# Side-chain changes in a minibinder against a putative aliphatic sulfonates-binding protein

The target was a bacterial putative aliphatic sulfonates-binding protein.

Target sequence: MKLKQYLLTSFATLLLGASLAQAAELPTLRVGDQNYYNVRASMEASGVLEGAPYQVEWKHFQSAAPVAEGLQAGALDLGFLGDSGFIFLAAKGAPVKLVGVSRQNPDTIALLVPKDSPVRSIADLKGRKVAYWPGAWSQQLTLRALEKAGLPKDYVEFVKLMPIDAAAALPRGSIDAFPVWEPYISQQIVVSGARPILTARDLMPGLSSIAANAASIEPRRAQIADFLGRLRKARAWVEAHKEQYADLWAQKANLDRAVSRHWIGQAGMSVGPVDAQAATDYQETADFLLQTGALPKPFDTSTVIDTSFNEAFH

Starting binder sequence: MDEKDKKIIRELIELVEEGENPGPMVLNMMVKHKNSEDPEIKELIKRLDKAYKKYKKVEEKLVKKYFL

Modelled complex:
């Protein structure tokens, strides 16, 4: 009787302990996404996270600043932000590493003007109001265009506006130009008839950063590596299913189908290792930000590159 | 249509109040319902705008911290 009761109690305790241990053994990978990067949406649509030996906890933001805070504070293990936002963050001594890059169609970073604007080139923006948001591509795109045209940095009046506010201001004429990224470009074109007058094509690298919190790397190395490999598969799936993915995205976000199709049809969504060209491009971008005075002192971007994940993209 | 959007706007309010901002979805709802005559939609858009303005102050502080 005691032995039988002991065996049953021990067996029941073992089964309960095993069940609780399995639930407690799944680590959580905290990921900061932005709609431009389509990280969560592409991975869910493609099903690539099925069977992953971890859970993903998602946070979504419109710009780089809250991603930077999440990485700095250790609230995020991974964050997705543009090259300039990553460089600013790292140059301030934040505990972050570049573990991968995304290369996108450079036409998905553009300077927009209203439908009826007489502006046709950067030279037509003399003294005109151009929106920007710090740590984003918007100011860099404008400054790159000015430099290429041989025009001074103060040729335009920069107006600090969050992208949502600038998107409302452009069709009203409260600003003359809106340098921005997707999906704001497609929304402005399809809904308001806005015209792109220049893009990142031939002006700037426009790479996107897959950034890790440095303290997360060793404890979560296996999860980060596995996540990066699954993300590359999700991007390949999107490239093979663009129309289907665009329609799913429109439905999920309650966006105009034409907006989503215009965006996704033009997007390049490849992800890959931090190769030699990516490292060169990051240093060139840091040097440009220094030249413009946006970065206060030289920054060696090689100090924050972690190539140990490069094999994860195979 | 409007009942689906009321659910979406309530979810966006919660996300923005928790410090998330899925920007294009917020913009879409504000633009789509700018001139709504539905009293519940008008109230939800007012709440979403209030939540966004509070979030905007937080993001402006973060921009100053990291990028300025």
């Amino acid at each position: 009787m005691k032995l039988k009761q002991y065996l049953l109690t021990s067996f029941a305790t073992l089964l309960l302990g095993a069940s609780l241990a399995q639930a407690a053994e799944l680590p959580t990978l905290r990921v900061g996404d932005q709609n431009y990067y389509n990280v969560r949406a592409s991975m869910e649509a493609s099903g690539v996270l099925e069977g992953a030996p971890y859970q993903v906890e998602w946070k979504h933001f419109q710009s780089a600043a809250p991603v930077a805070e999440g990485l700095q504070a250790g609230a995020l293990d991974l964050g997705f932000l543009g090259d300039s936002g990553f460089i600013f963050l790292a140059a301030k001594g934040a505990p972050v590493k570049l573990v991968g890059v995304s290369r996108q169609n450079p036409d998905t970073i553009a300077l927009l003007v209203p439908k009826d604007s007489p502006v046709r080139s950067i030279a037509d923006l003399k003294g005109r109001k151009v929106a920007y948001w710090p740590g984003a591509w918007s100011q860099q795109l404008t400054l790159r265009a000015l430099e290429k045209a041989g025009l001074p940095k103060d040729y335009v009046e920069f107006v600090k506006l969050m992208p949502i506010d600038a998107a409302a201001a452009l069709p009203r004429g409260s600003i003359d130009a809106f340098p921005v990224w997707e999906p704001y470009i497609s929304q402005q074109i399809v809904v308001s008839g806005a015209r792109p007058i220049l893009t990142a094509r031939d002006l700037m690298p426009g790479l996107s950063s897959i950034a890790a919190n440095a303290a997360s790397i060793e404890p979560r190395r296996a999860q980060i590596a596995d996540f990066l490999g699954r993300l590359r598969k999700a991007r390949a799936w999107v490239e093979a299913h663009k129309e289907q993915y665009a329609d799913l995205w429109a439905q999920k976000a309650n966006l105009d189908r034409a907006v989503s199709r215009h965006w996704i049809g033009q997007a390049g969504m490849s992800v890959g290792p931090v190769d030699a060209q990516a490292a060169t491009d990051y240093q060139e971008t840091a040097d440009f930000l220094l030249q413009t005075g946006a970065l206060p002192k030289p920054f060696d971007t090689s100090t924050v590159i972690d190539t140990s994940f490069n094999e994860a993209f195979h | 249509m409007d009942e689906k959007d009321k659910k979406i706007i309530r979810e966006l309010i919660e996300l923005v109040e928790e410090g998330e901002n899925p920007g294009p979805m917020v913009l879409n709802m504000m633009v789509k319902h700018k001139n709504s005559e539905d009293p519940e939609i008008k109230e939800l858009i007012k709440r979403l705008d209030k939540a966004y303005k509070k979030y905007k102050k937080v993001e402006e502080k973060l921009v100053k911290k990291y990028f300025l």

All structures and effects on binding described here were computed, not measured.

## Round 1: N21L

Compared with the starting design, the N21L variant was predicted to bind more tightly. In a binder loop, N21 formed backbone hydrogen bonds with target H60 and Q62 and rested against Q62. Leucine preserved these interactions and also reached target I164, a hydrophobic partner that probably suited it better than the polar asparagine. N21L was carried forward.

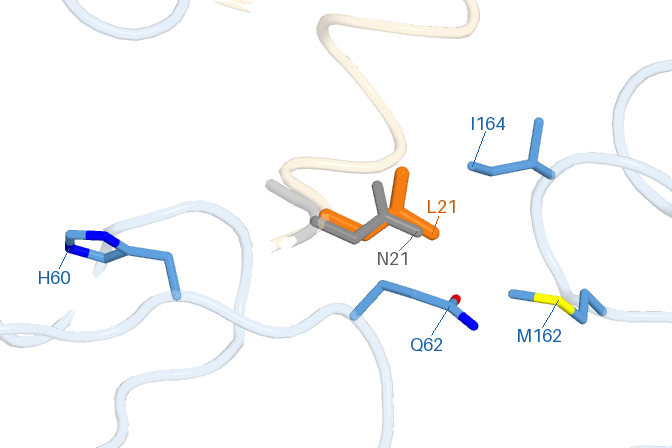
N21L near target H60, Q62, M162 and I164, with the old side chain in gray, the new one in orange and target residues in blue. Here and below, any dashes link polar atoms that lie close in one sampled model; only those that persist from model to model count as bonds in the text.

## Round 2: E20Q

With E20Q, predicted engagement with the target remained steady relative to the best design so far. The binder's loop residue E20 formed a salt bridge with target K59 and hydrogen bonds with H60. Neutral glutamine lost the salt bridge but still touched K59 and bonded to the H60 backbone, suggesting that the charge contributed little. E20 was retained.

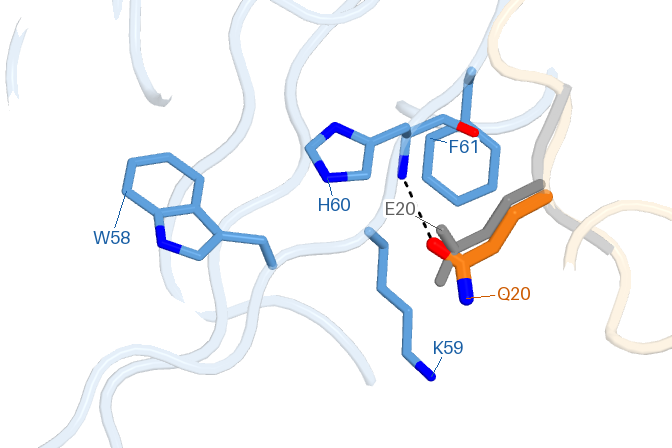
E20Q beside target W58, K59, H60 and F61.

## Round 3: F67Y

After F67Y, the modelled complex stayed about as strong as before. F67, in the binder's third helix, sat among target A64, A65, G85, F88, P134 and G135. Tyrosine occupied the same site and added a hydrogen bond to the G85 backbone, whose benefit may have been offset by the cost of burying a hydroxyl. The change was not kept.

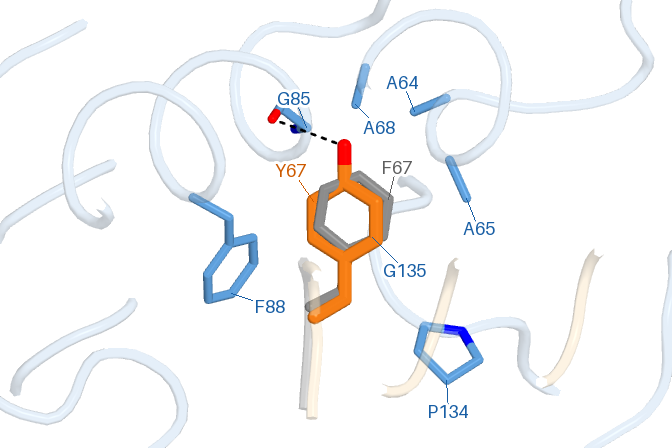
F67Y among target A64, A65, A68, G85, F88, P134 and G135.

## Round 4: E59L

Set against the best design so far, the E59L variant was predicted to bind more weakly. From the binder's third helix, E59 hydrogen-bonded to target Q62, S63 and W133. Leucine lay against target P66, W133 and M162 but could form none of those bonds, and binder Y55 lost contact with M162. Nonpolar packing apparently could not replace the carboxylate's interactions, and E59 stayed.

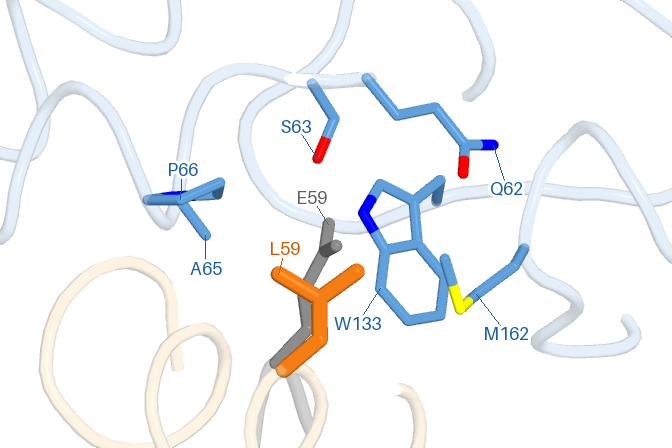
E59L with target Q62, S63, A65, P66, W133 and M162.

## Round 5: P24S

The P24S variant's hold on the target was expected to remain much the same. P24, in the binder's second helix, contacted target P183, Y184 and L255. Serine kept P183 and touched Y37 in place of the other partners, suggesting that another small residue could stand in for the proline ring. With no clear gain, P24 was kept.

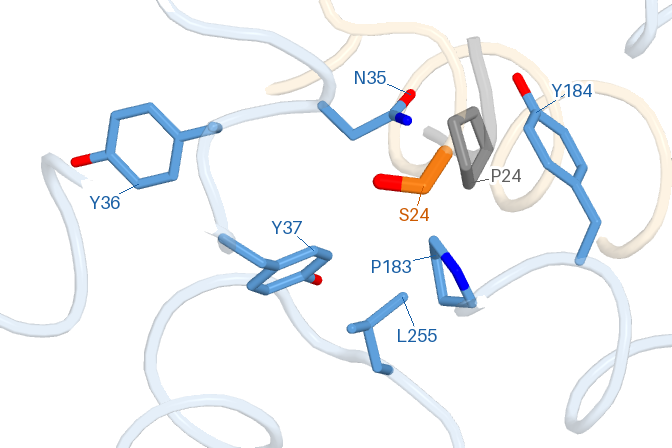
P24S near target N35, Y36, Y37, P183, Y184 and L255.

## Round 6: E59Y

Owing to E59Y, the predicted complex weakened. Tyrosine maintained the hydrogen bonds to target S63 and W133 and added packing against S63, A65 and M162. As with leucine, however, the bond to target Q62 disappeared, as did the contact between binder Y55 and target M162. Both results suggested that the site favored glutamate's charge and bonding geometry over extra nonpolar surface. E59 again stayed.

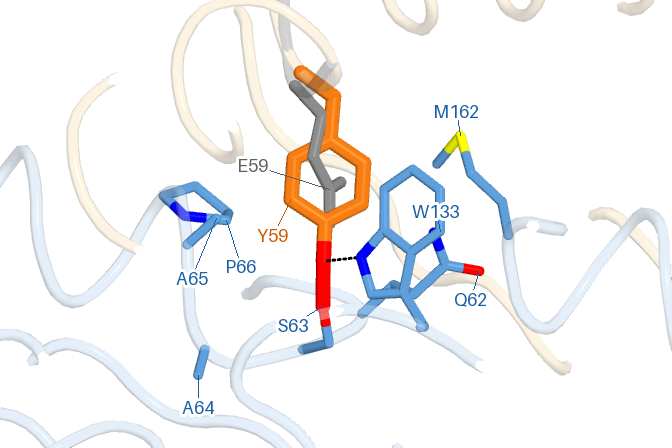
E59Y with target Q62, S63, A64, A65, P66, W133 and M162.

## Round 7: P24K

The P24K variant was predicted to bind far more weakly than the best design so far. Lysine touched target Q187 and L255 but gave up proline's contacts with P183 and Y184, while binder L21 separated from target I164. Since serine had been tolerated, the likely problem was fitting a long, charged side chain into a site suited to a compact one. The change was discarded.

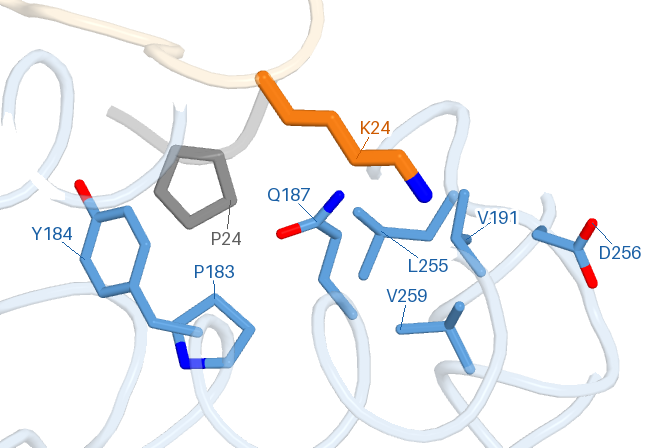
P24K near target P183, Y184, Q187, V191, L255, D256 and V259.

## Round 8: L21T

With L21T, the binder's predicted engagement with the target faded. Threonine remained against target Q62 and kept that backbone hydrogen bond, but it lost both the bond to H60 and the contact with I164. Like the original asparagine, this more polar residue did not reach I164, supporting the inference that leucine's hydrophobic reach mattered. L21 was retained.

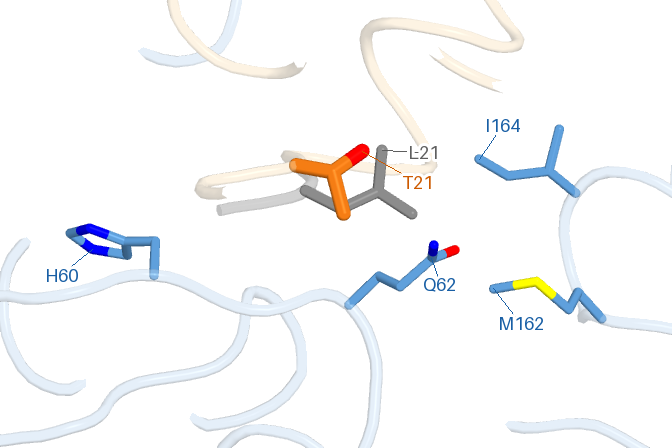
L21T beside target H60, Q62, M162 and I164.

## Round 9: Y52W

Y52W weakened the modelled complex. In the binder's third helix, Y52 lay against target M162, I164 and D165 and hydrogen-bonded to D165. Tryptophan reproduced all of this, so its own contacts did not explain the decline. The larger ring may have shifted other parts of the interface, as binder L21 lost target I164 and binder P24 lost target L255, although contacts also formed elsewhere. Y52 was kept.

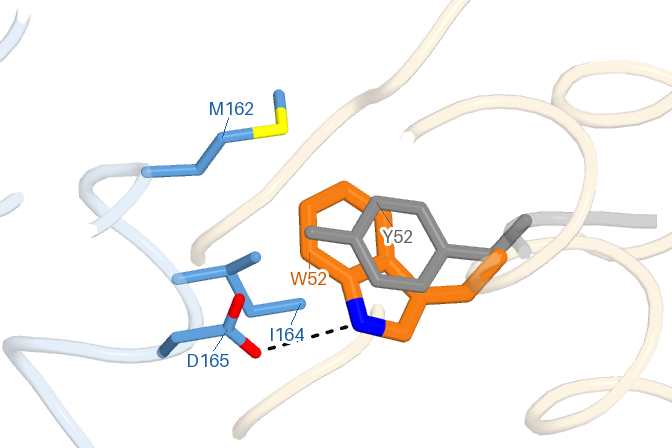
Y52W against target M162, I164 and D165.

## Round 10: Y66W

The Y66W variant and the best design so far were predicted to bind about equally well. Near the end of the binder's third helix, Y66 contacted target A68, E69, Q72 and L89 and hydrogen-bonded to E69. Tryptophan kept the bond and traded packing on E69 for contacts with K92 and A94. The site seemed to have room for a larger ring without rewarding it, and the change was not adopted.

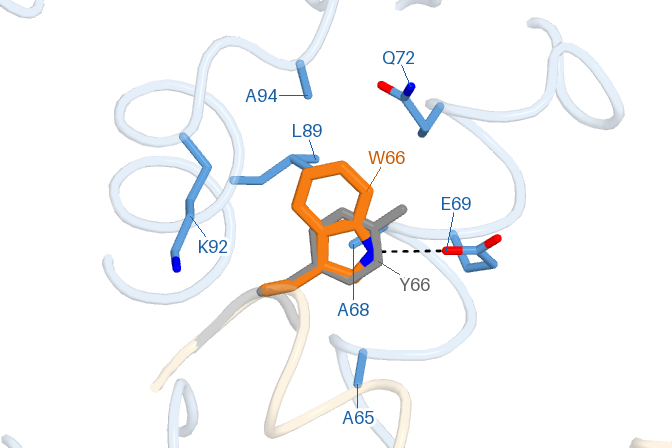
Y66W with target A65, A68, E69, Q72, L89, K92 and A94.

## Round 11: V63I

Predicted engagement held steady with V63I. V63, also in the binder's third helix, rested on target W133 and P134, and the longer isoleucine additionally reached K160. Elsewhere, binder K34 came close to the like-charged target R172. Either branched hydrophobic residue appeared adequate to cover the tryptophan and proline, and V63 remained.

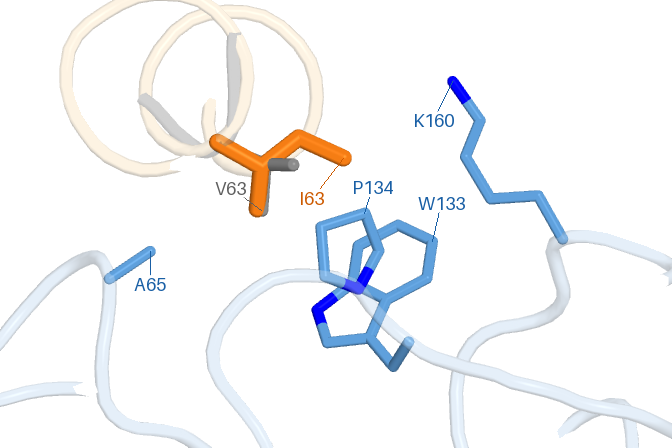
V63I near target A65, W133, P134 and K160.

## Round 12: L62I

Following L62I, the computed strength of the complex was essentially unchanged. Binder L62 lay along a target helix, touching A65, P66 and E69. Isoleucine lost P66 but kept the others, suggesting that this patch was not very sensitive to where the side chain branched. L62 was retained.

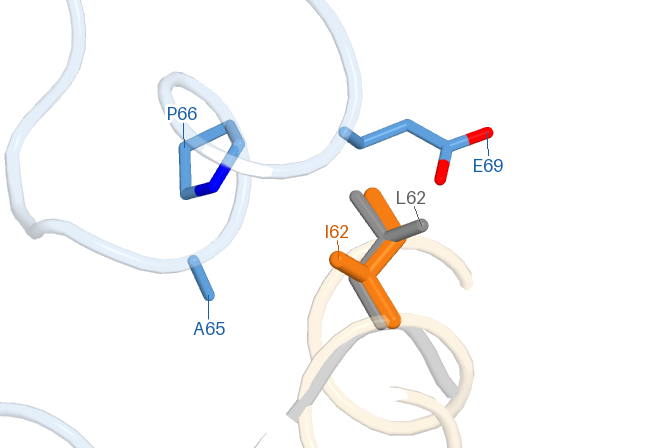
L62I against target A65, P66 and E69.

## Round 13: Y66F

For Y66F, predicted binding was on a par with the best design so far. Removing the hydroxyl eliminated the hydrogen bond to target E69, while the ring still met A68, E69, Q72 and L89. Together with Y66W, this suggested that aromatic packing mattered more here than the hydrogen bond. Y66 stayed.

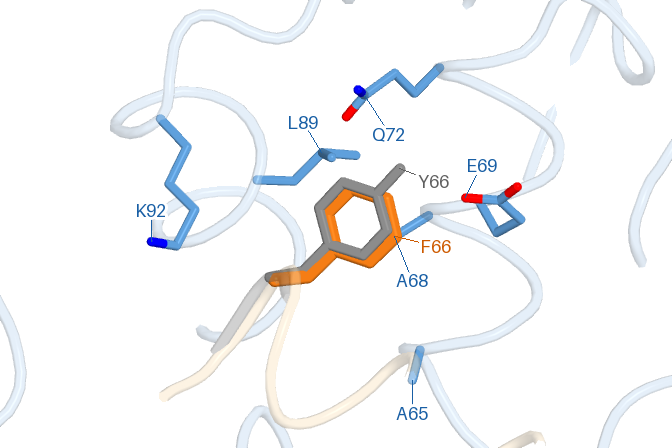
Y66F with target A65, A68, E69, Q72, L89 and K92.

## Round 14: L27Y

With L27Y, the binder's predicted grip on the target intensified. L27, in the binder's second helix, had touched only target I164. Tyrosine instead packed against A167, A168 and Q187 and hydrogen-bonded to the A167 backbone. Binder V26 took up contact with I164, and the backbone of binder P24 gained a hydrogen bond to target Q187. The longer, hydroxyl-tipped ring probably helped by reaching surface and a polar partner that leucine left unused. L27Y was carried forward.

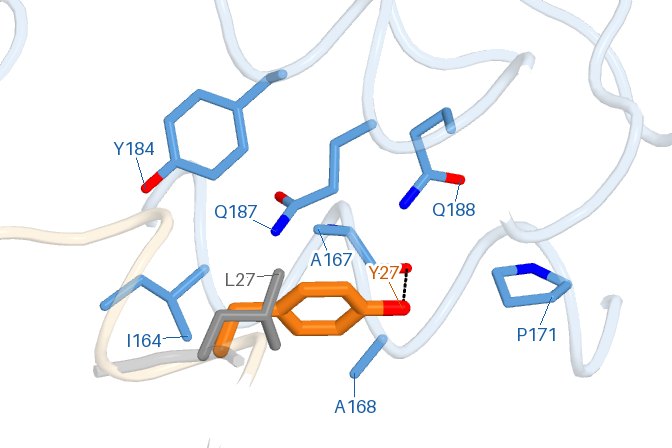
L27Y among target I164, A167, A168, P171, Y184, Q187 and Q188.

## Final design

The best design overall carried N21L/L27Y. It was predicted to bind far better than the starting design, and its interface was modelled with confidence.

Final binder sequence: MDEKDKKIIRELIELVEEGELPGPMVYNMMVKHKNSEDPEIKELIKRLDKAYKKYKKVEEKLVKKYFL

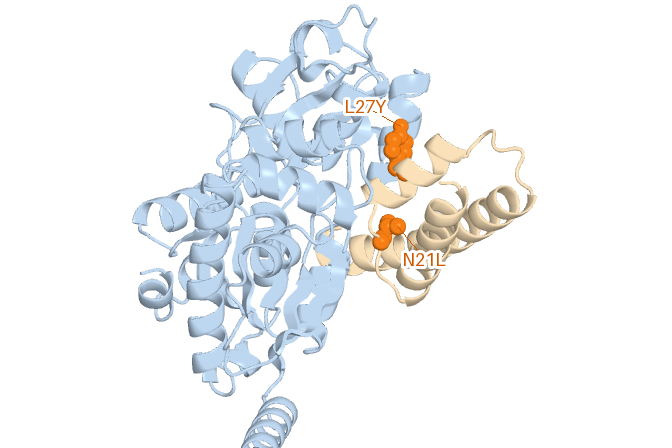
The whole final complex, with the target in pale blue, the binder in pale orange and the side chains that differ from the start as orange spheres.

## What the predictions favored for this target

Around target I164 and A167, the predictions favored leucine at binder position 21, hydrophobic and long enough to reach I164, and tyrosine at 27, which combined packing with a bond to the target backbone. Position 24 called for a compact residue, proline or serine, beside target P183. On the binder's third helix, glutamate was preferred at 59, facing target Q62, S63 and W133, as was tyrosine at 52, over target M162, I164 and D165.

The end of that helix supplied broad but more forgiving packing. Branched hydrophobic residues served at binder positions 62 and 63, any of the aromatic residues tried at 66, and phenylalanine or tyrosine at 67, between target F88 and P134. The negative charge at binder position 20 appeared dispensable.

The predictions argued most strongly against lysine at binder position 24, and also against asparagine or threonine at 21, leucine or tyrosine at 59, and tryptophan at 52. Added contacts alone did not reliably improve predicted binding, since larger side chains at 63, 66 and 67 brought no clear benefit.